Engineer: The target is the YokE-like PH domain-containing protein from Clostridium: MLVKYSEIMECLKKYIGDISTINAYYIENIPMKKLNNAISSYGKDVKKENILALLDITILGTGKEGFLFTTEGIHFKESFNEANYISFKEIDFISIIDNDKDCNSILHIMMKDKKIITITSTILNKIPLKKFLQQVIEILKA

The starting minibinder is: NEEDDENSPLGRLRRLERRFRRLARRRRVPQREADRVLRLVKKADREIKASGGNPENGDFDPEELEDTLQNAMRKALQ

Predicted structure:
Amino acid sequence: MLVKYSEIMECLKKYIGDISTINAYYIENIPMKKLNNAISSYGKDVKKENILALLDITILGTGKEGFLFTTEGIHFKESFNEANYISFKEIDFISIIDNDKDCNSILHIMMKDKKIITITSTILNKIPLKKFLQQVIEILKA
Amino acid sequence: NEEDDENSPLGRLRRLERRFRRLARRRRVPQREADRVLRLVKKADREIKASGGNPENGDFDPEELEDTLQNAMRKALQ
């Protein structure tokens, strides 16, 4: 078994403050109510020992929408979208598409099976998120 | 100013409202349906303001309020 927990956690600590435009992320000591709501809403298959951090994008702090970072991937749910999952090992490549007129950017993640997963939330800065994902991919190749 | 902070609950509500208005226009949601949703946004705005910007101190259940608002928006956008 690859023991990469501390390397991925250190990578996440480096980037999480730049990824989130809001002060609603939790590394270590994740509030139990938010964590349980996130798991119930979009992370039902997560192994709790693999959980690294929670970014809560809800208006009222419920934790029912957001990004649950794990050692194996990211479980997430954005407003108006279904819950989704990005496995780090299954990422092929990552691109960012800017829409200057809407001051919005979209993270496109091409998976090895040719599926495209998108992240559009304006609460996340896409450049540091892309850098985090690329560095995790390098950690996993080592 | 807490009400102008984009990362406060009110700021996040305003961001969600702007996104709803954009999507409703793009999908040609009937004005009556959009107006119903926007009245719920106004109600949430008033309740967050009455809580002093802290939903945990409000006279409302924050999970119920957010679920009601998000479900109404999703249904209108279908």

Analyst: Every structure and binding outcome here is a prediction from a modelled interface, and none is measured.

Engineer: Is R to F at binder position 74 likely to reinforce the interaction?

Analyst: No, predicted binding stays about the same. The mutation trades a positive charge in helix 3 for an aromatic ring, but neither version has a reliable pose on the target. The starting design remains the template, the best design so far, from which each mutant is made.

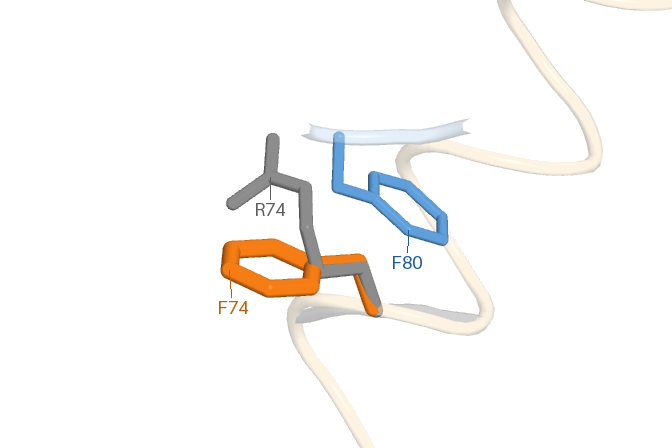
R to F at position 74 near target F80, with the old binder laid onto the new pose, the old side chain gray, the new one orange and target residues blue. Each close-up shows one of several predicted models, with close polar atoms joined by dashes; only those that persist from model to model count as bonds in the text.

Engineer: How does N to S at position 7 compare with the template?

Analyst: It matches it closely in predicted affinity, so the template stays. Serine keeps this loop residue small and polar, and the binder's placement remains uncertain.

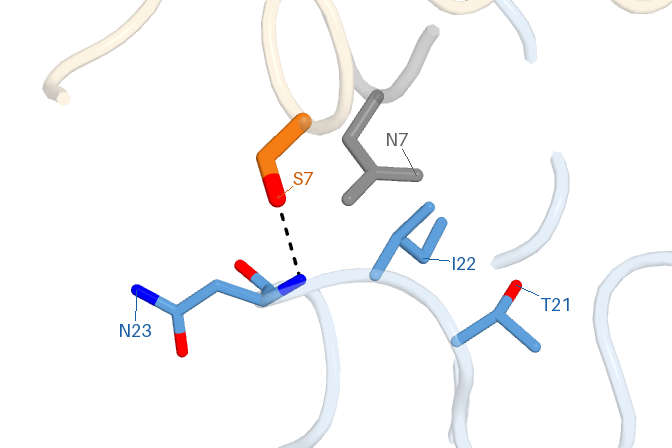
N to S at position 7, with target T21, I22 and N23.

Engineer: What would you anticipate from I to Y at position 48?

Analyst: A decline in predicted binding, so I48 is kept. A bulky ring with a hydroxyl may fit poorly where helix 2 has a branched hydrocarbon, though there is no dependable pose to confirm that.

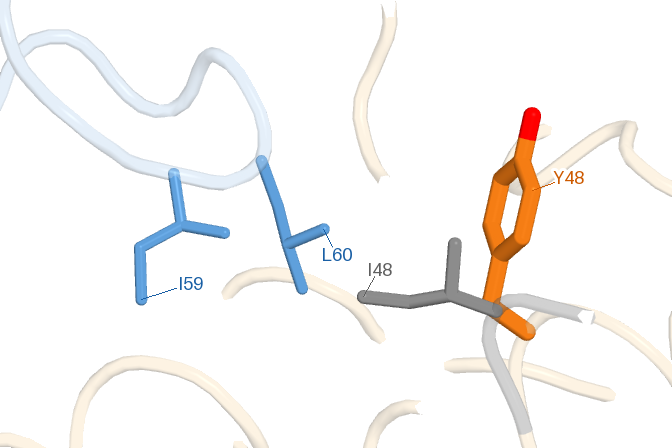
I to Y at position 48, with target I59 and L60.

Engineer: Is E to D at position 63 tolerated without loss of affinity?

Analyst: Yes, computed affinity is essentially unchanged, and the template stands. Aspartate shortens this helix 3 side chain while keeping its negative charge. Contacts cannot be assigned to either version.

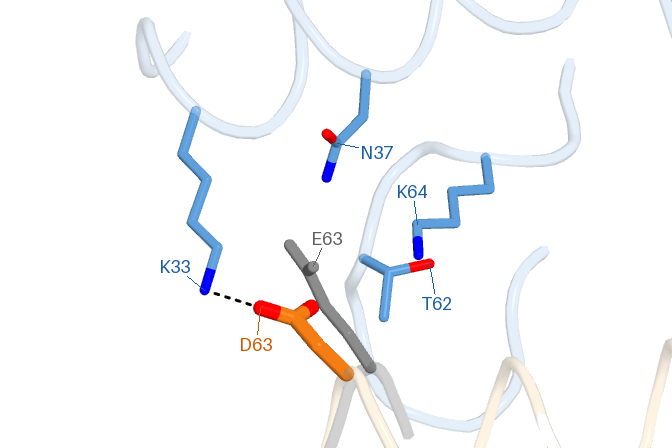
E to D at position 63, with target K33, N37, T62 and K64.

Engineer: Is L to I at position 16 likely to strengthen binding?

Analyst: No, it is predicted to leave binding as it is, so L16 stays. This helix 1 residue keeps its size and hydrophobicity while its branch point moves, and the binder still has no settled orientation.

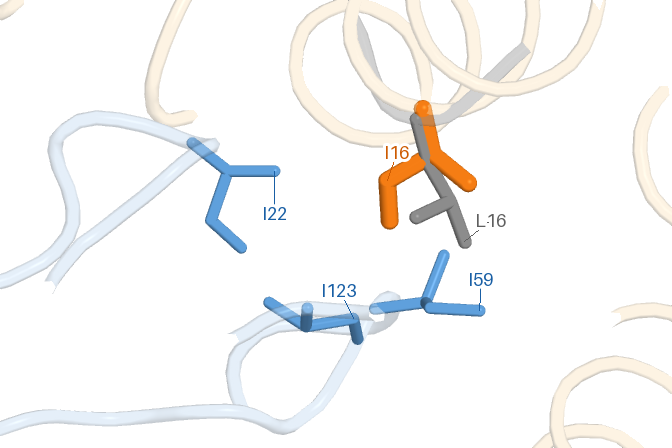
L to I at position 16, with target I22, I59 and I123 and the old binder laid onto the new pose.

Engineer: How does D to Q at position 67 measure up?

Analyst: It is about level with the template in modelled affinity and is not carried forward. Replacing this helix 3 charge with a neutral amide leaves the pose unresolved.

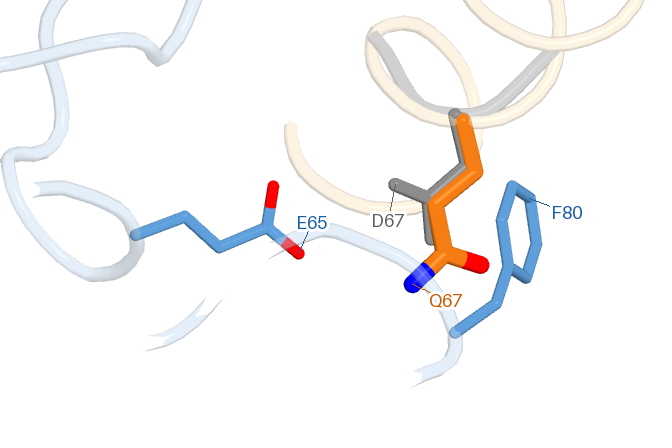
D to Q at position 67, with target E65 and F80 and the old binder laid onto the new pose.

Engineer: What do you expect from E to R at position 56?

Analyst: Essentially no change in predicted binding, so E56 stays. The indifference to a charge reversal suggests that this loop residue contributes little, although neither pose is trustworthy.

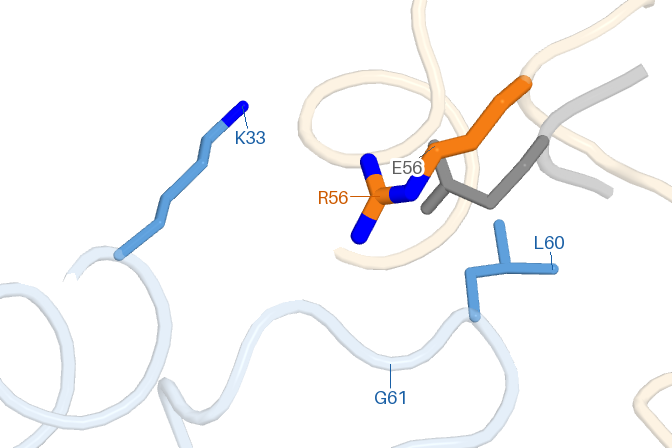
E to R at position 56, with target K33, L60 and G61.

Engineer: Does the binder tolerate L to Y at position 13?

Analyst: No, it loses predicted affinity, and L13 is retained. Tyrosine may be too large or too polar for this spot in helix 1, but that is an inference from chemistry, with no reliable contacts behind it.

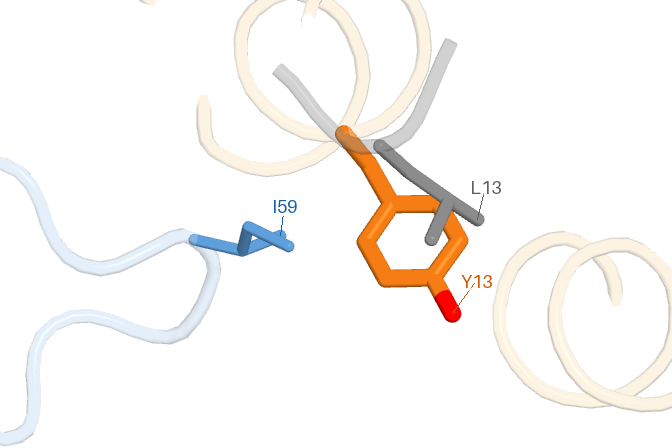
L to Y at position 13, with target I59.

Engineer: Would N to H at position 7 reinforce the interaction?

Analyst: No, modelled binding is much the same, and the template holds. Like serine, histidine in this loop does not give the binder a definite place on the target.

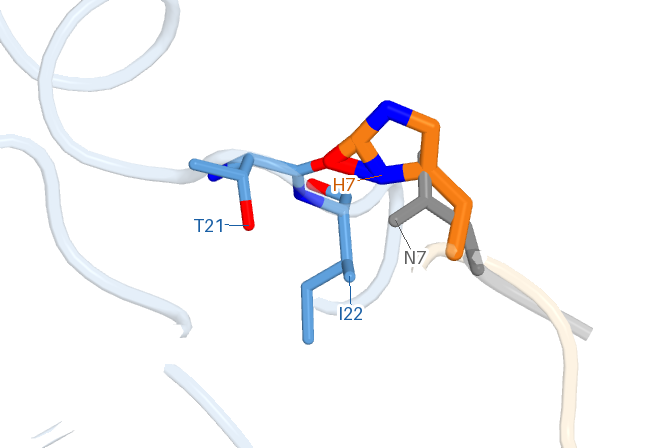
N to H at position 7, with target T21 and I22.

Engineer: How does L to R at position 69 compare?

Analyst: It falls short of the template in predicted affinity and is dropped. Putting a charge in place of a helix 3 leucine could disturb hydrophobic packing, but the poses are too uncertain to establish the cause.

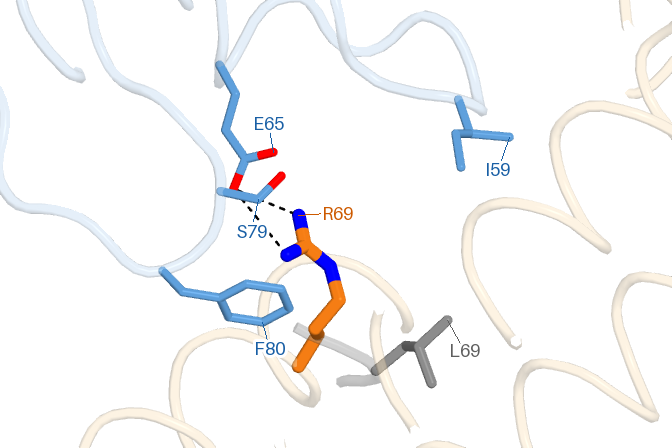
L to R at position 69, with target I59, E65, S79 and F80.

Engineer: What outcome would you anticipate for E to P at position 6?

Analyst: An improvement in predicted binding, and this mutant becomes the template. The binder now has a credible pose, in which P6 only grazes target I22. So light a contact hardly explains the gain. Proline restricts the backbone and may steady this loop, or removing the negative charge may help.

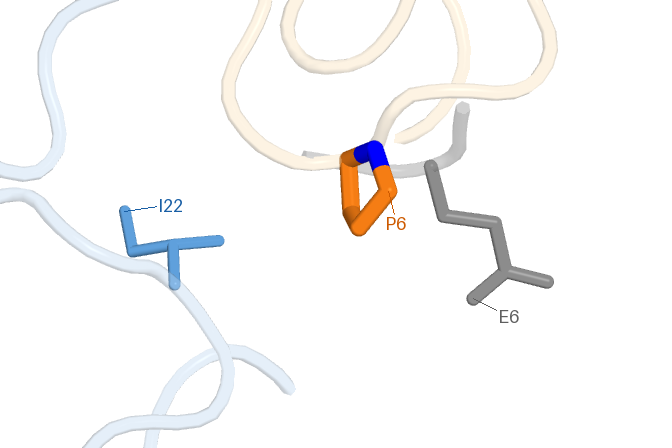
E to P at position 6, with target I22.

Engineer: Is R to E at position 19 tolerated?

Analyst: Yes, and predicted affinity even improves greatly, so E19 joins P6 in the template. In helix 1, the arginine rests against target F80 and hydrogen-bonds to target T120. Glutamate keeps the F80 contact, packs against target T122 and hydrogen-bonds to both its side chain and its backbone.

Elsewhere, binder R15 gains a hydrogen bond to the T122 backbone, and binder R74 settles against F80. Binder R22 and R26 lose their salt bridges to target D102, and R22 also stops packing there. A shorter side chain that accepts hydrogen bonds appears to suit T122 well enough to outweigh those losses.

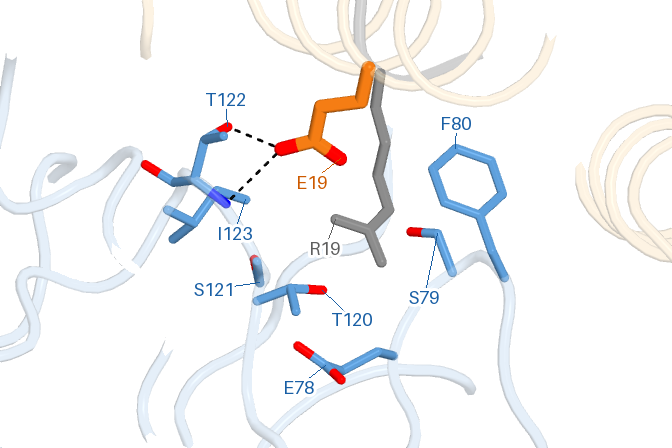
R to E at position 19, with target residues including F80, T120 and T122.

Engineer: Is F to I at position 60 likely to reinforce the interaction?

Analyst: Yes, binding is predicted to strengthen, and I60 enters the template alongside P6 and E19. Either side chain in this binder loop only brushes target L60, so the benefit may be indirect. Binder P9 and E66 now pack against L60, while binder R15 exchanges its hydrogen bonds to target T21 and T122 for bonding to the target I57 backbone. The smaller residue may let its neighbours close around L60.

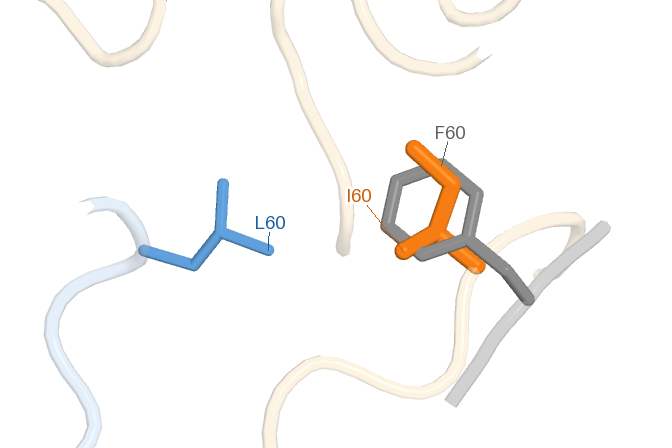
F to I at binder position 60, with target L60.

Engineer: How does P to A at position 62 compare with this template?

Analyst: It falls far short in predicted affinity, so P62 stays. Both residues pack against target L60, but the mutant loses hydrogen bonds elsewhere: binder R22 to target N104, binder E66 to the target G61 backbone, and binder R74 to the target S79 backbone. Proline's rigid ring may set the start of helix 3 at an angle that supports the wider interface.

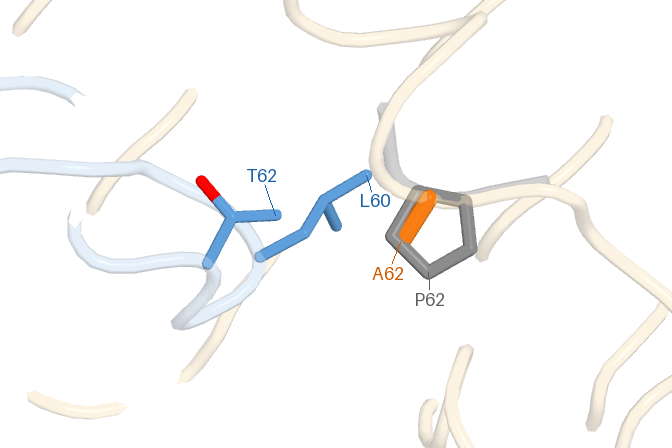
P to A at position 62, with target L60 and T62.

Engineer: What would you expect from R to G at position 15?

Analyst: A decline in computed binding, so R15 is kept. The arginine reaches from helix 1 to hydrogen-bond with the target I57 backbone and lie against target I123. Glycine makes no lasting contact with the target, and its flexibility may also weaken the helix.

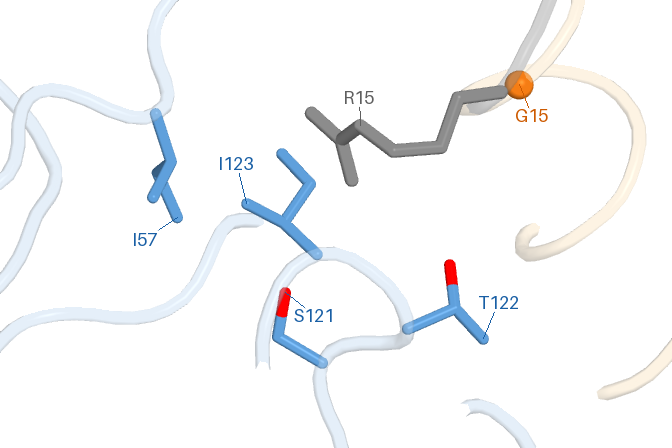
R to G at position 15, with target I57, S121, T122 and I123.

Engineer: Is P to Y at position 9 tolerated without loss of affinity?

Analyst: No, predicted affinity drops sharply, and the template is unchanged. P9, early in helix 1, sits against target L60, whereas the tyrosine mutant can no longer be placed reliably. The large ring may not fit there, or the helix may need proline's constraint.

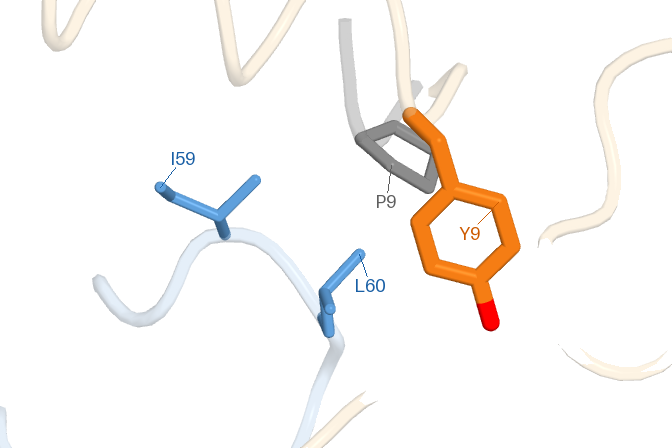
P to Y at position 9, with target I59 and L60.

Engineer: Would R to E at position 74 strengthen the interaction?

Analyst: No, it is predicted to undermine it severely, so R74 stays. Although close to the positive target K77, this helix 3 arginine forms a salt bridge with target E65, hydrogen-bonds to the target S79 backbone and packs against target F80. Glutamate keeps only the packing and brings a negative charge near E65.

Binder R12, R15 and R22 also lose hydrogen bonds to target D56, I57 and N104, respectively. New ones, from R15 to target T21 and T122 and from binder E63 to target N37, do not appear to compensate. Turning attraction into repulsion is a plausible cause. Phenylalanine, which makes little difference here, adds no such repulsion, though that comparison involves a template without a settled pose.

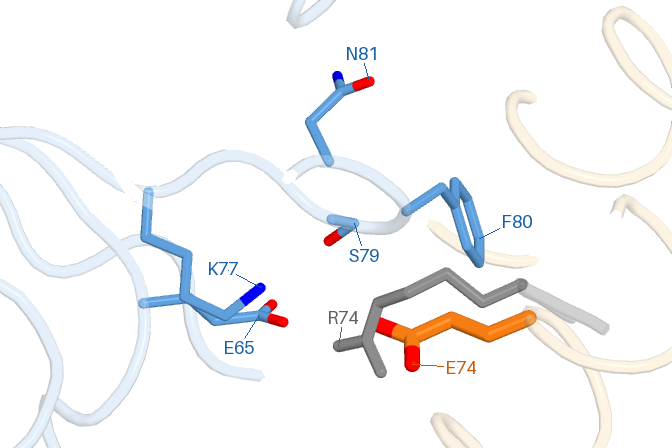
R to E at position 74, with target E65, K77, S79 and F80.

Engineer: How does E to F at position 63 compare with the template?

Analyst: It falls far below it in modelled affinity, so E63 is retained. This helix 3 glutamate packs against target T62 and K64 and forms a salt bridge with K64. Phenylalanine keeps the packing and also reaches target N37, but cannot pair with the lysine's charge. Binder E66 shifts a hydrogen bond from the backbone of target G61 to that of I59, and binder R15 switches from target I57 to T122. The charge probably matters more than added surface, which is consistent with aspartate's neutral result in the starting design.

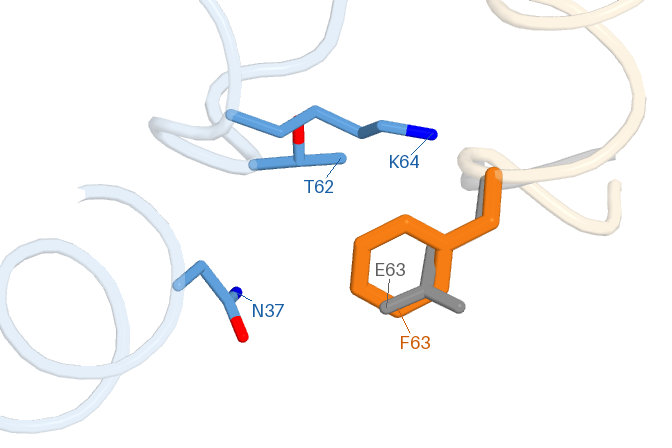
E to F at position 63, with target N37, T62 and K64.

Engineer: Which design is best overall?

Analyst: The one combining E to P at position 6, R to E at position 19 and F to I at position 60. It has a confidently modelled interface and far better predicted binding than the start. Its sequence is: NEEDDPNSPLGRLRRLEREFRRLARRRRVPQREADRVLRLVKKADREIKASGGNPENGDIDPEELEDTLQNAMRKALQ

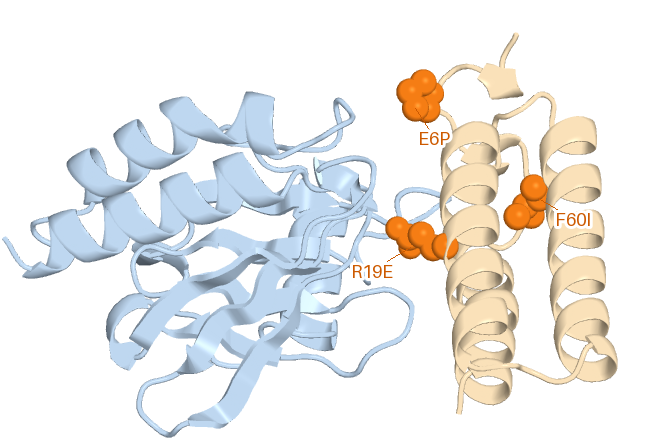
The whole final complex, with the target pale blue, the binder pale orange and the side chains that differ from the start as orange spheres.

Engineer: What does this target want from a binder?

Analyst: The predictions favor hydrophobic cover for the target's loop residues I59, L60 and F80. Binder P9, I48, P55, P62 and L65 gather around L60, binder L13 and L16 meet I59, and binder L16, L23, M73 and L77 lie against F80.

Around that packing, they favor matched polar groups: a glutamate at binder position 19 for target T122, acidic residues at 63 and 67 for target K64, and an arginine at 74 for target E65 and the S79 backbone. Binder R12, R15 and E66 hydrogen-bond to the target backbone along the stretch from D56 to G61. Several of these roles rest on modelled contacts alone. Proline at binder position 6 and isoleucine at 60 are also favored, despite making little direct contact.

The predictions argue against tyrosine at binder positions 9, 13 and 48, arginine at 69, alanine at 62 and glycine at 15. They also strongly disfavor reversing the charge at 74 or trading the charge at 63 for an aromatic ring.